# A nanobody against a Bacteroides Fic family protein

A surface of helices and loops asks a binder to do two things at once: cover greasy side chains, and find partners for the charges and backbone groups that lose their water alongside them. The target here, a Fic family protein from Bacteroides or possibly one domain of it, posed that problem to a nanobody.

Target: MVEKEHLSTTQVENLIAVIGENTYSVTEMMEKLQLNNRRYFTKEYLKIAVTEGQVEPIYPESPNHPRQKYRLTDKGKGLLQ

Starting nanobody: QVQLVETGGGLVQAGGSLRLSCVASGGTSSIFNIGWFRQAPGKERDFVAGIFWRSGATYYQDSVKGRFTISRDNAKNTVYLQMNSLKPEDTAVYYCKAKVRVSSTGLDLADVWGRGTLVTVSS

All structures and binding effects here were model predictions, and experiments might show otherwise. Numbering is sequential along each chain and follows no antibody scheme.

The site comprised the target's loop from Lys4 to Thr9, a helix bearing Thr10, Glu13, Asn14 and Ala17, and a helical end where Leu79 and Leu80 led into Gln81. The starting nanobody met the loop with CDR1 and CDR3, and the helix with CDR2. All its CDRs, along with framework Phe37, converged on the target's end. Every substitution below was in the nanobody.

## The helix face and the chain end

Trial 1 evaluated Arg54Phe/Lys97Tyr for its effect on binding, and the prediction was unfavorable. Arg54 in CDR2 had grazed the target's Ser8, Thr10 and Glu13, while Lys97 in CDR3 had hydrogen-bonded to the backbone of its Gln81. The variant could not be placed reliably. Aromatic rings may have suited these polar surroundings poorly, but neither could be blamed alone.

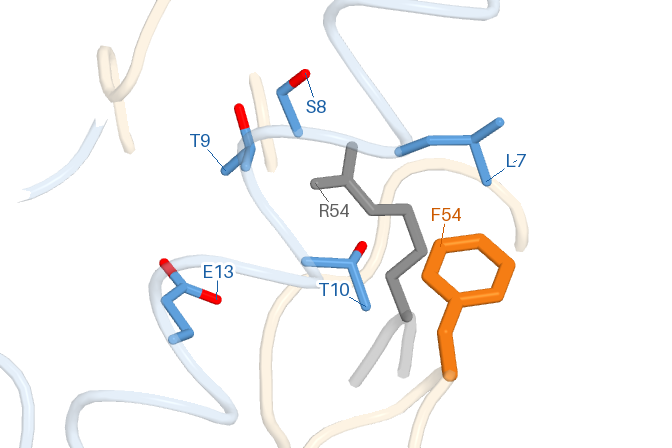
Arg54Phe near target Leu7 to Thr10 and Glu13, with the old side chain gray, the new one orange and target residues blue. Each close-up shows one of several predicted models, with close polar atoms joined by dashes; a bond that most other predictions lack is treated as absent in the text.

Where Tyr59Met was made, in trial 2, predicted affinity was roughly preserved. The CDR2 tyrosine had rested against target Ala17 and Leu80. In a shifted pose, methionine kept Leu80 and reached the target's Ile16 and Gly20, while contacts elsewhere were both gained and lost. A long, flexible hydrophobe apparently could stand in for the ring, but the starting design was retained.

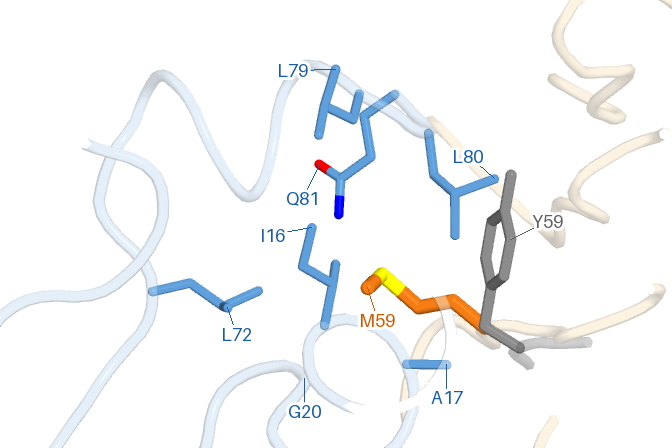
Tyr59Met among target Ile16, Ala17, Gly20 and Leu80.

Arg54Gln/Leu107Tyr, in trial 3, was a predicted loss for binding. It removed the charge near target Glu13 and enlarged the CDR3 leucine that had leaned on target Lys4. No dependable complex emerged to show which change mattered.

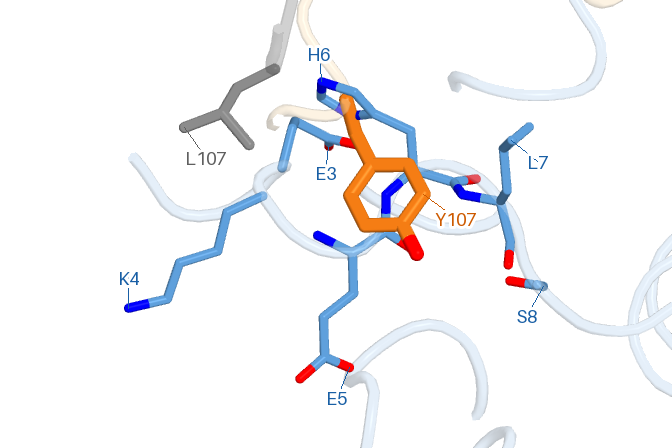
Leu107Tyr, laid onto the earlier pose, beside target Glu3 to Ser8.

Versus the best design so far, Tyr59Val/Lys97Ala was predicted to bind worse in trial 4. Valine was perhaps too short to span target Ala17 and Leu80, and alanine could not repeat the lysine's bond to target Gln81. Without a trustworthy pose, both explanations remained conjecture.

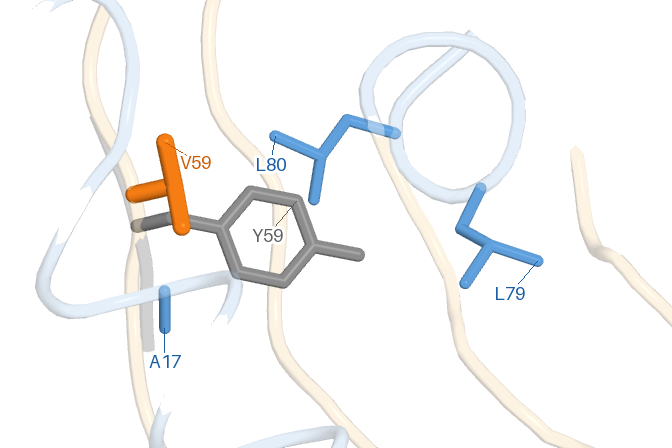
Tyr59Val near target Ala17, Leu79 and Leu80.

## The loop and the start of the helix

Leu107Ser, in trial 5, amounted to a predicted upgrade to binding. Leucine had lain against target Lys4, whereas serine only brushed Lys4, Glu5 and Leu7, and the nanobody's Lys99 stopped pressing against target Gln81. These contacts did not explain the gain. The variant became the best design so far.

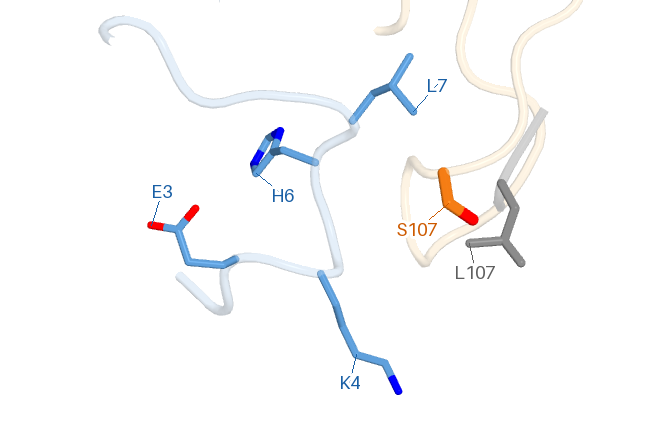
Leu107Ser beside target Glu3, Lys4, His6 and Leu7.

Trial 6 evaluated Ser55Gly/Lys97Asn, and the computed effect on binding was about neutral. Ser55 in CDR2 had touched target Thr10 and hydrogen-bonded to Glu13, while glycine merely skimmed both. Asn97 held no lasting contact in place of the lysine's bond to target Gln81. Neither bond seemed indispensable, although opposing effects could have cancelled. The pair was not kept.

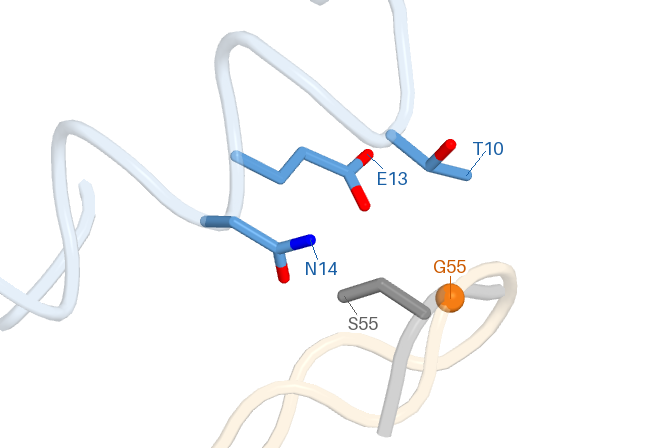
Ser55Gly near target Thr10, Glu13 and Asn14.

With Ala57Phe/Lys97Ser, in trial 7, predicted affinity fell steeply, and the binding mode was unresolved. Ala57 in CDR2 had sat against target Asn14, where a phenyl ring may have lacked room. Since Lys97 had just been replaced without net cost, crowding was the likelier, though unproven, cause.

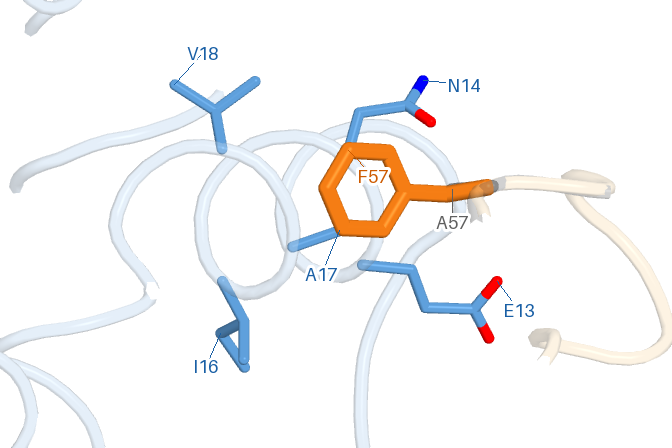
Ala57Phe, laid onto the earlier pose, by target Glu13, Asn14, Ile16, Ala17 and Val18.

Phe32Tyr/Ser55Asp, in trial 8, was a large predicted loss for binding and gave no credible pose. Phe32 in CDR1 had bridged target Leu7 and Leu79, and tyrosine kept that ring. Aspartate, however, put a negative charge where serine had bonded to target Glu13. Repulsion was a plausible cause, but the pairing did not isolate it.

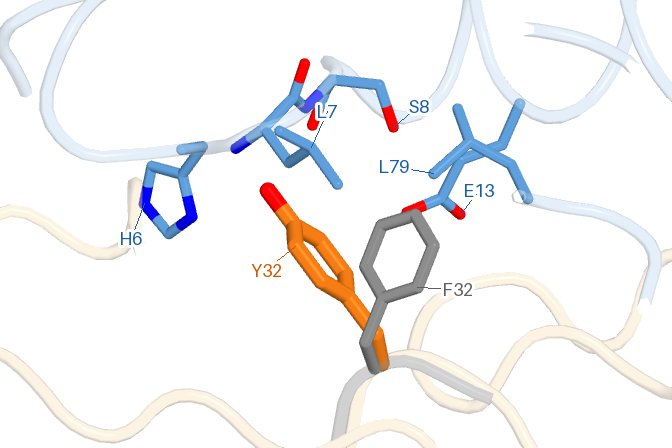
Phe32Tyr, laid onto the earlier pose, among target His6, Leu7, Ser8, Glu13 and Leu79.

Against the best design so far, Ser55Gly/Arg101Tyr was predicted to bind far better in trial 9. Arg101 in CDR3 had lacked a stable partner. Tyrosine lay against target His6 and hydrogen-bonded both to it and to the backbone of Leu7, while Gly55 bonded to target Glu13 through its own backbone. The nanobody's Arg54 also engaged target Thr9, and its Lys99 traded a bond to target Gln81 for contact with Leu79. The tyrosine's new anchorage suggested a major role, though glycine may have contributed. Both were carried forward.

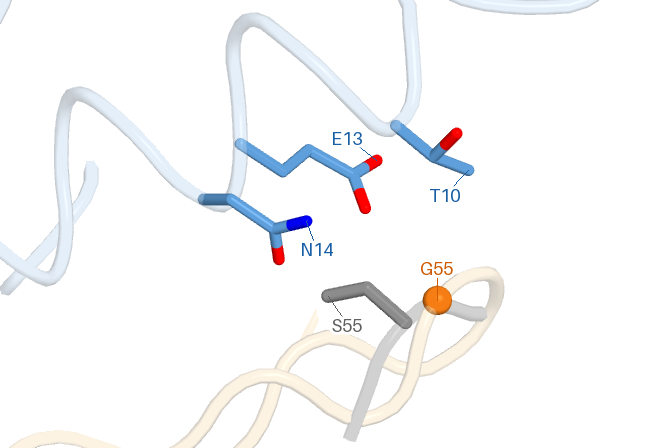
Ser55Gly with target Thr10, Glu13 and Asn14.

Tyr101Phe, in trial 10, counted as a predicted downgrade to binding. The ring still met target His6 and Leu7, but the hydrogen bonds vanished, as did the contacts of Arg54 with target Thr9 and of Lys99 with target Leu79. Only a hydroxyl had been removed, which suggested that it helped hold the wider interface in register.

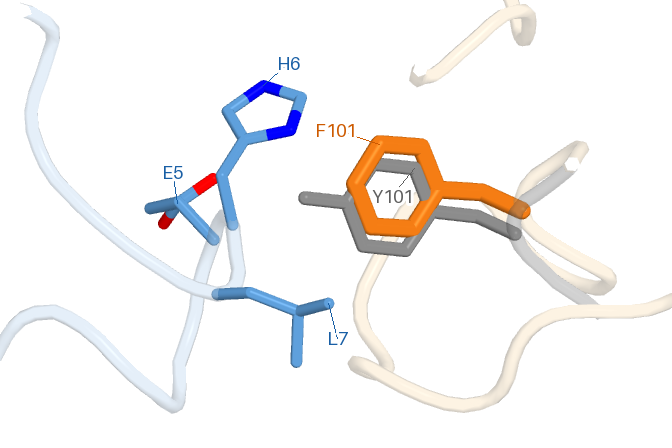
Tyr101Phe beside target Glu5, His6 and Leu7.

## Around the target's leucines

Trial 11 evaluated Asn33Ala/Ser104Gln, and the binding prediction was unfavorable. Asn33 in CDR1 had hydrogen-bonded to the backbone of target Leu79, which an alanine side chain could not do. In CDR3, Gln104 stayed as peripheral as serine, grazing target Val2 and Lys4. The nanobody's Phe47 and Phe52 gained contacts, but its Arg54 lost the bond to target Thr9. The missing hydrogen bonds probably outweighed the added packing.

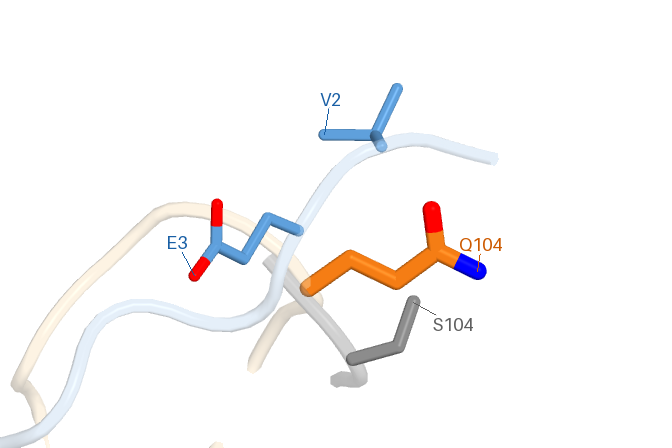
Ser104Gln near target Val2 and Glu3.

Where Phe32Tyr/Ser107Leu was made, in trial 12, predicted affinity climbed. Phe32 had by then rested only against target Leu79, and tyrosine spanned Leu7 as well. Ser107 had met target Leu7, whereas the restored leucine covered Glu5, His6 and Leu7. The nanobody's Tyr101 added packing against target Leu7, although its Arg54 left Thr9. Fuller burial of the loop may have explained the gain, with neither substitution separable from the other. Both were kept, despite each residue's presence in an earlier, less favored design.

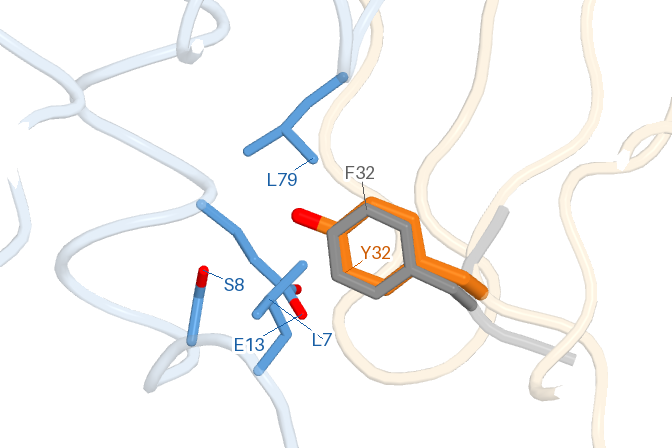
Phe32Tyr among target Leu7, Ser8, Glu13 and Leu79.

Tyr32Lys/Arg54Val, in trial 13, was a predicted loss for binding. Arg54 had settled against target His6 and Thr10, hydrogen-bonding to His6 and the Ser8 backbone and forming a salt bridge with Glu13. Valine retained only a glancing contact with His6. In a shifted pose, Lys32 took up a salt bridge to target Glu13 and kept Leu79 but lost Leu7. Pairing the charge from another position apparently did not replace the ring and the arginine's network.

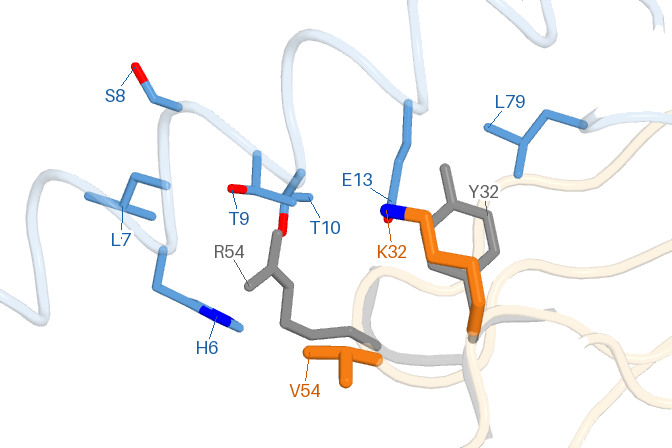
Tyr32Lys/Arg54Val around target His6 to Thr10, Glu13 and Leu79.

Versus the best design so far, Arg54Ser was predicted to bind worse in trial 14. Serine made no persistent contact with the target. This single change supported the value of arginine, whose length and charged tip could link the target's His6 and Ser8 to its Glu13.

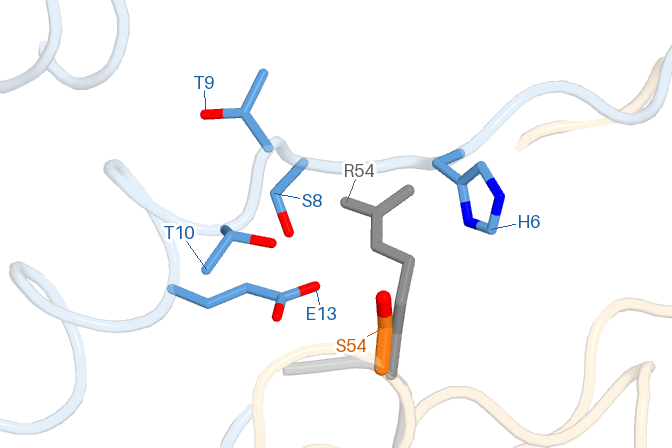
Arg54Ser near target His6, Ser8, Thr9, Thr10 and Glu13.

## Where helices and loop meet the binder

Phe52Arg, in trial 15, represented a severe predicted downgrade to binding. The CDR2 phenylalanine had lain against target Glu13 and Leu80, and the arginine variant found no convincing placement. Despite the nearby acid, the position seemed to need a nonpolar surface, perhaps because burying a charge beside leucine was too costly.

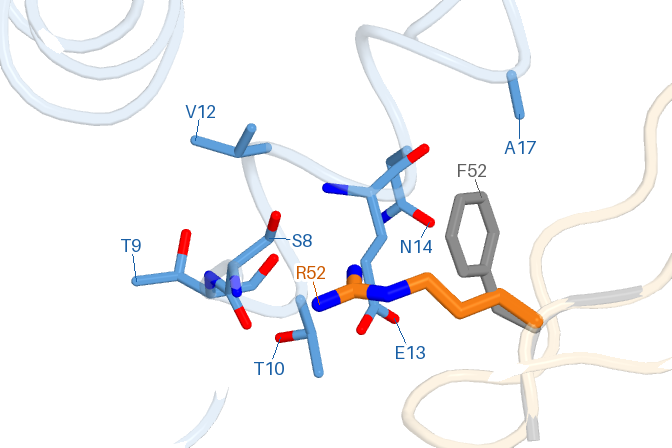
Phe52Arg, laid onto the earlier pose, near target Ser8, Thr10, Val12, Glu13, Asn14 and Ala17.

Trial 16 evaluated Asn33Thr/Ala57Ser, and the binding prediction was strongly unfavorable. Ser57 kept alanine's contact with target Asn14 and added a hydrogen bond, but Thr33 lost the bond to the backbone of target Leu79. As in trial 11, removal of the asparagine accompanied a decline. That implicated its backbone bond, although a cost from serine could not be excluded.

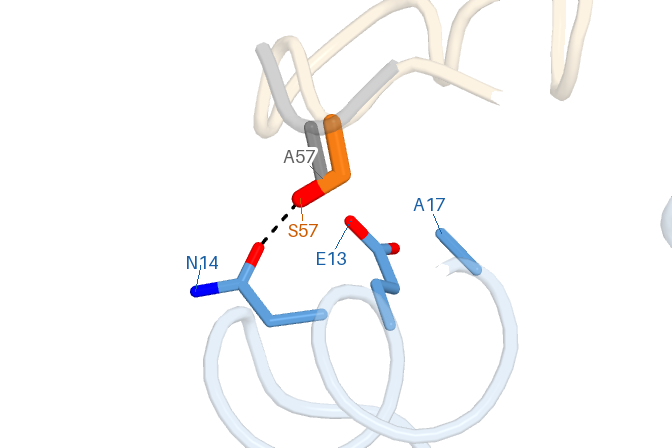
Ala57Ser beside target Glu13, Asn14 and Ala17.

When Tyr101Phe was made on the newer background, in trial 17, predicted affinity dropped sharply. Tyrosine had been lying against target Lys4 and Leu7 and bonding to the Leu7 backbone. Phenylalanine touched Val2 and Leu7 without that bond. The ring's neighbors had changed since trial 10, so the backbone bond was the likeliest common cause.

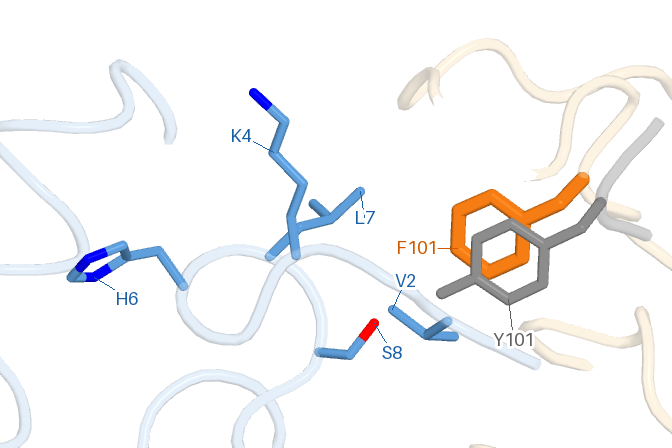
Tyr101Phe among target Val2, Lys4, His6, Leu7 and Ser8.

Thr58Ser/Tyr59Asp, in trial 18, was a heavy predicted loss for binding. Position 58 in CDR2 only skimmed target Ala17 with either residue. Asp59 kept Ala17 but lost Leu80, and the nanobody's Lys99 let go of target Gly78 and Leu79, despite new contacts from its Phe47 and Phe52. A short, charged side chain on a hydrophobic patch was the probable cause, consistent with the earlier tolerance of methionine.

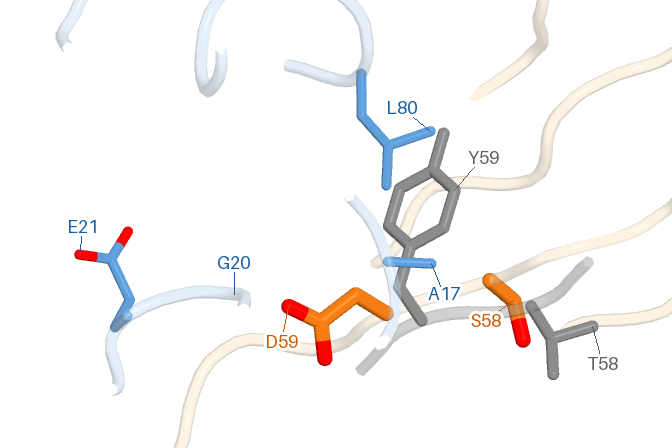
Thr58Ser/Tyr59Asp near target Ala17, Gly20, Glu21 and Leu80.

## What the target wants from a binder

The best design overall came from trial 12 and differed from the start by Phe32Tyr/Ser55Gly/Arg101Tyr. It was predicted to bind far better than the starting nanobody, with a confidently modelled interface.

Final nanobody: QVQLVETGGGLVQAGGSLRLSCVASGGTSSIYNIGWFRQAPGKERDFVAGIFWRGGATYYQDSVKGRFTISRDNAKNTVYLQMNSLKPEDTAVYYCKAKVYVSSTGLDLADVWGRGTLVTVSS

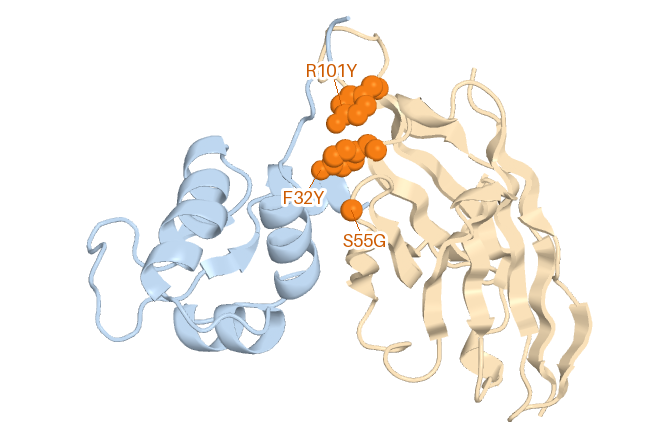
The final complex, with the target pale blue, the binder pale orange and side chains that differ from the start as orange spheres.

The predictions favored hydrophobic cover for the target's leucines: an aromatic ring at binder position 32 across Leu7 and Leu79, Phe52 against Leu80, and tyrosine or methionine at 59. Around that core they favored precisely placed polar groups. The clearest were the Tyr101 hydroxyl, bonded to the target's Leu7 backbone, and Arg54, linking its loop to Glu13. Asn33, bonded to the target's Leu79 backbone, had support only from paired substitutions.

Small residues at binder positions 55 and 57 suited the helix face, while the preference at 107 appeared to depend on its surroundings. The binder's Phe37, Lys97 and Lys99 held the target's chain end, though Lys97 seemed replaceable in one pairing.

The predictions argued against removing the Tyr101 hydroxyl, shortening Arg54 or putting a charge at 52. Less directly, they disfavored acids at 55 or 59 and bulk at 57.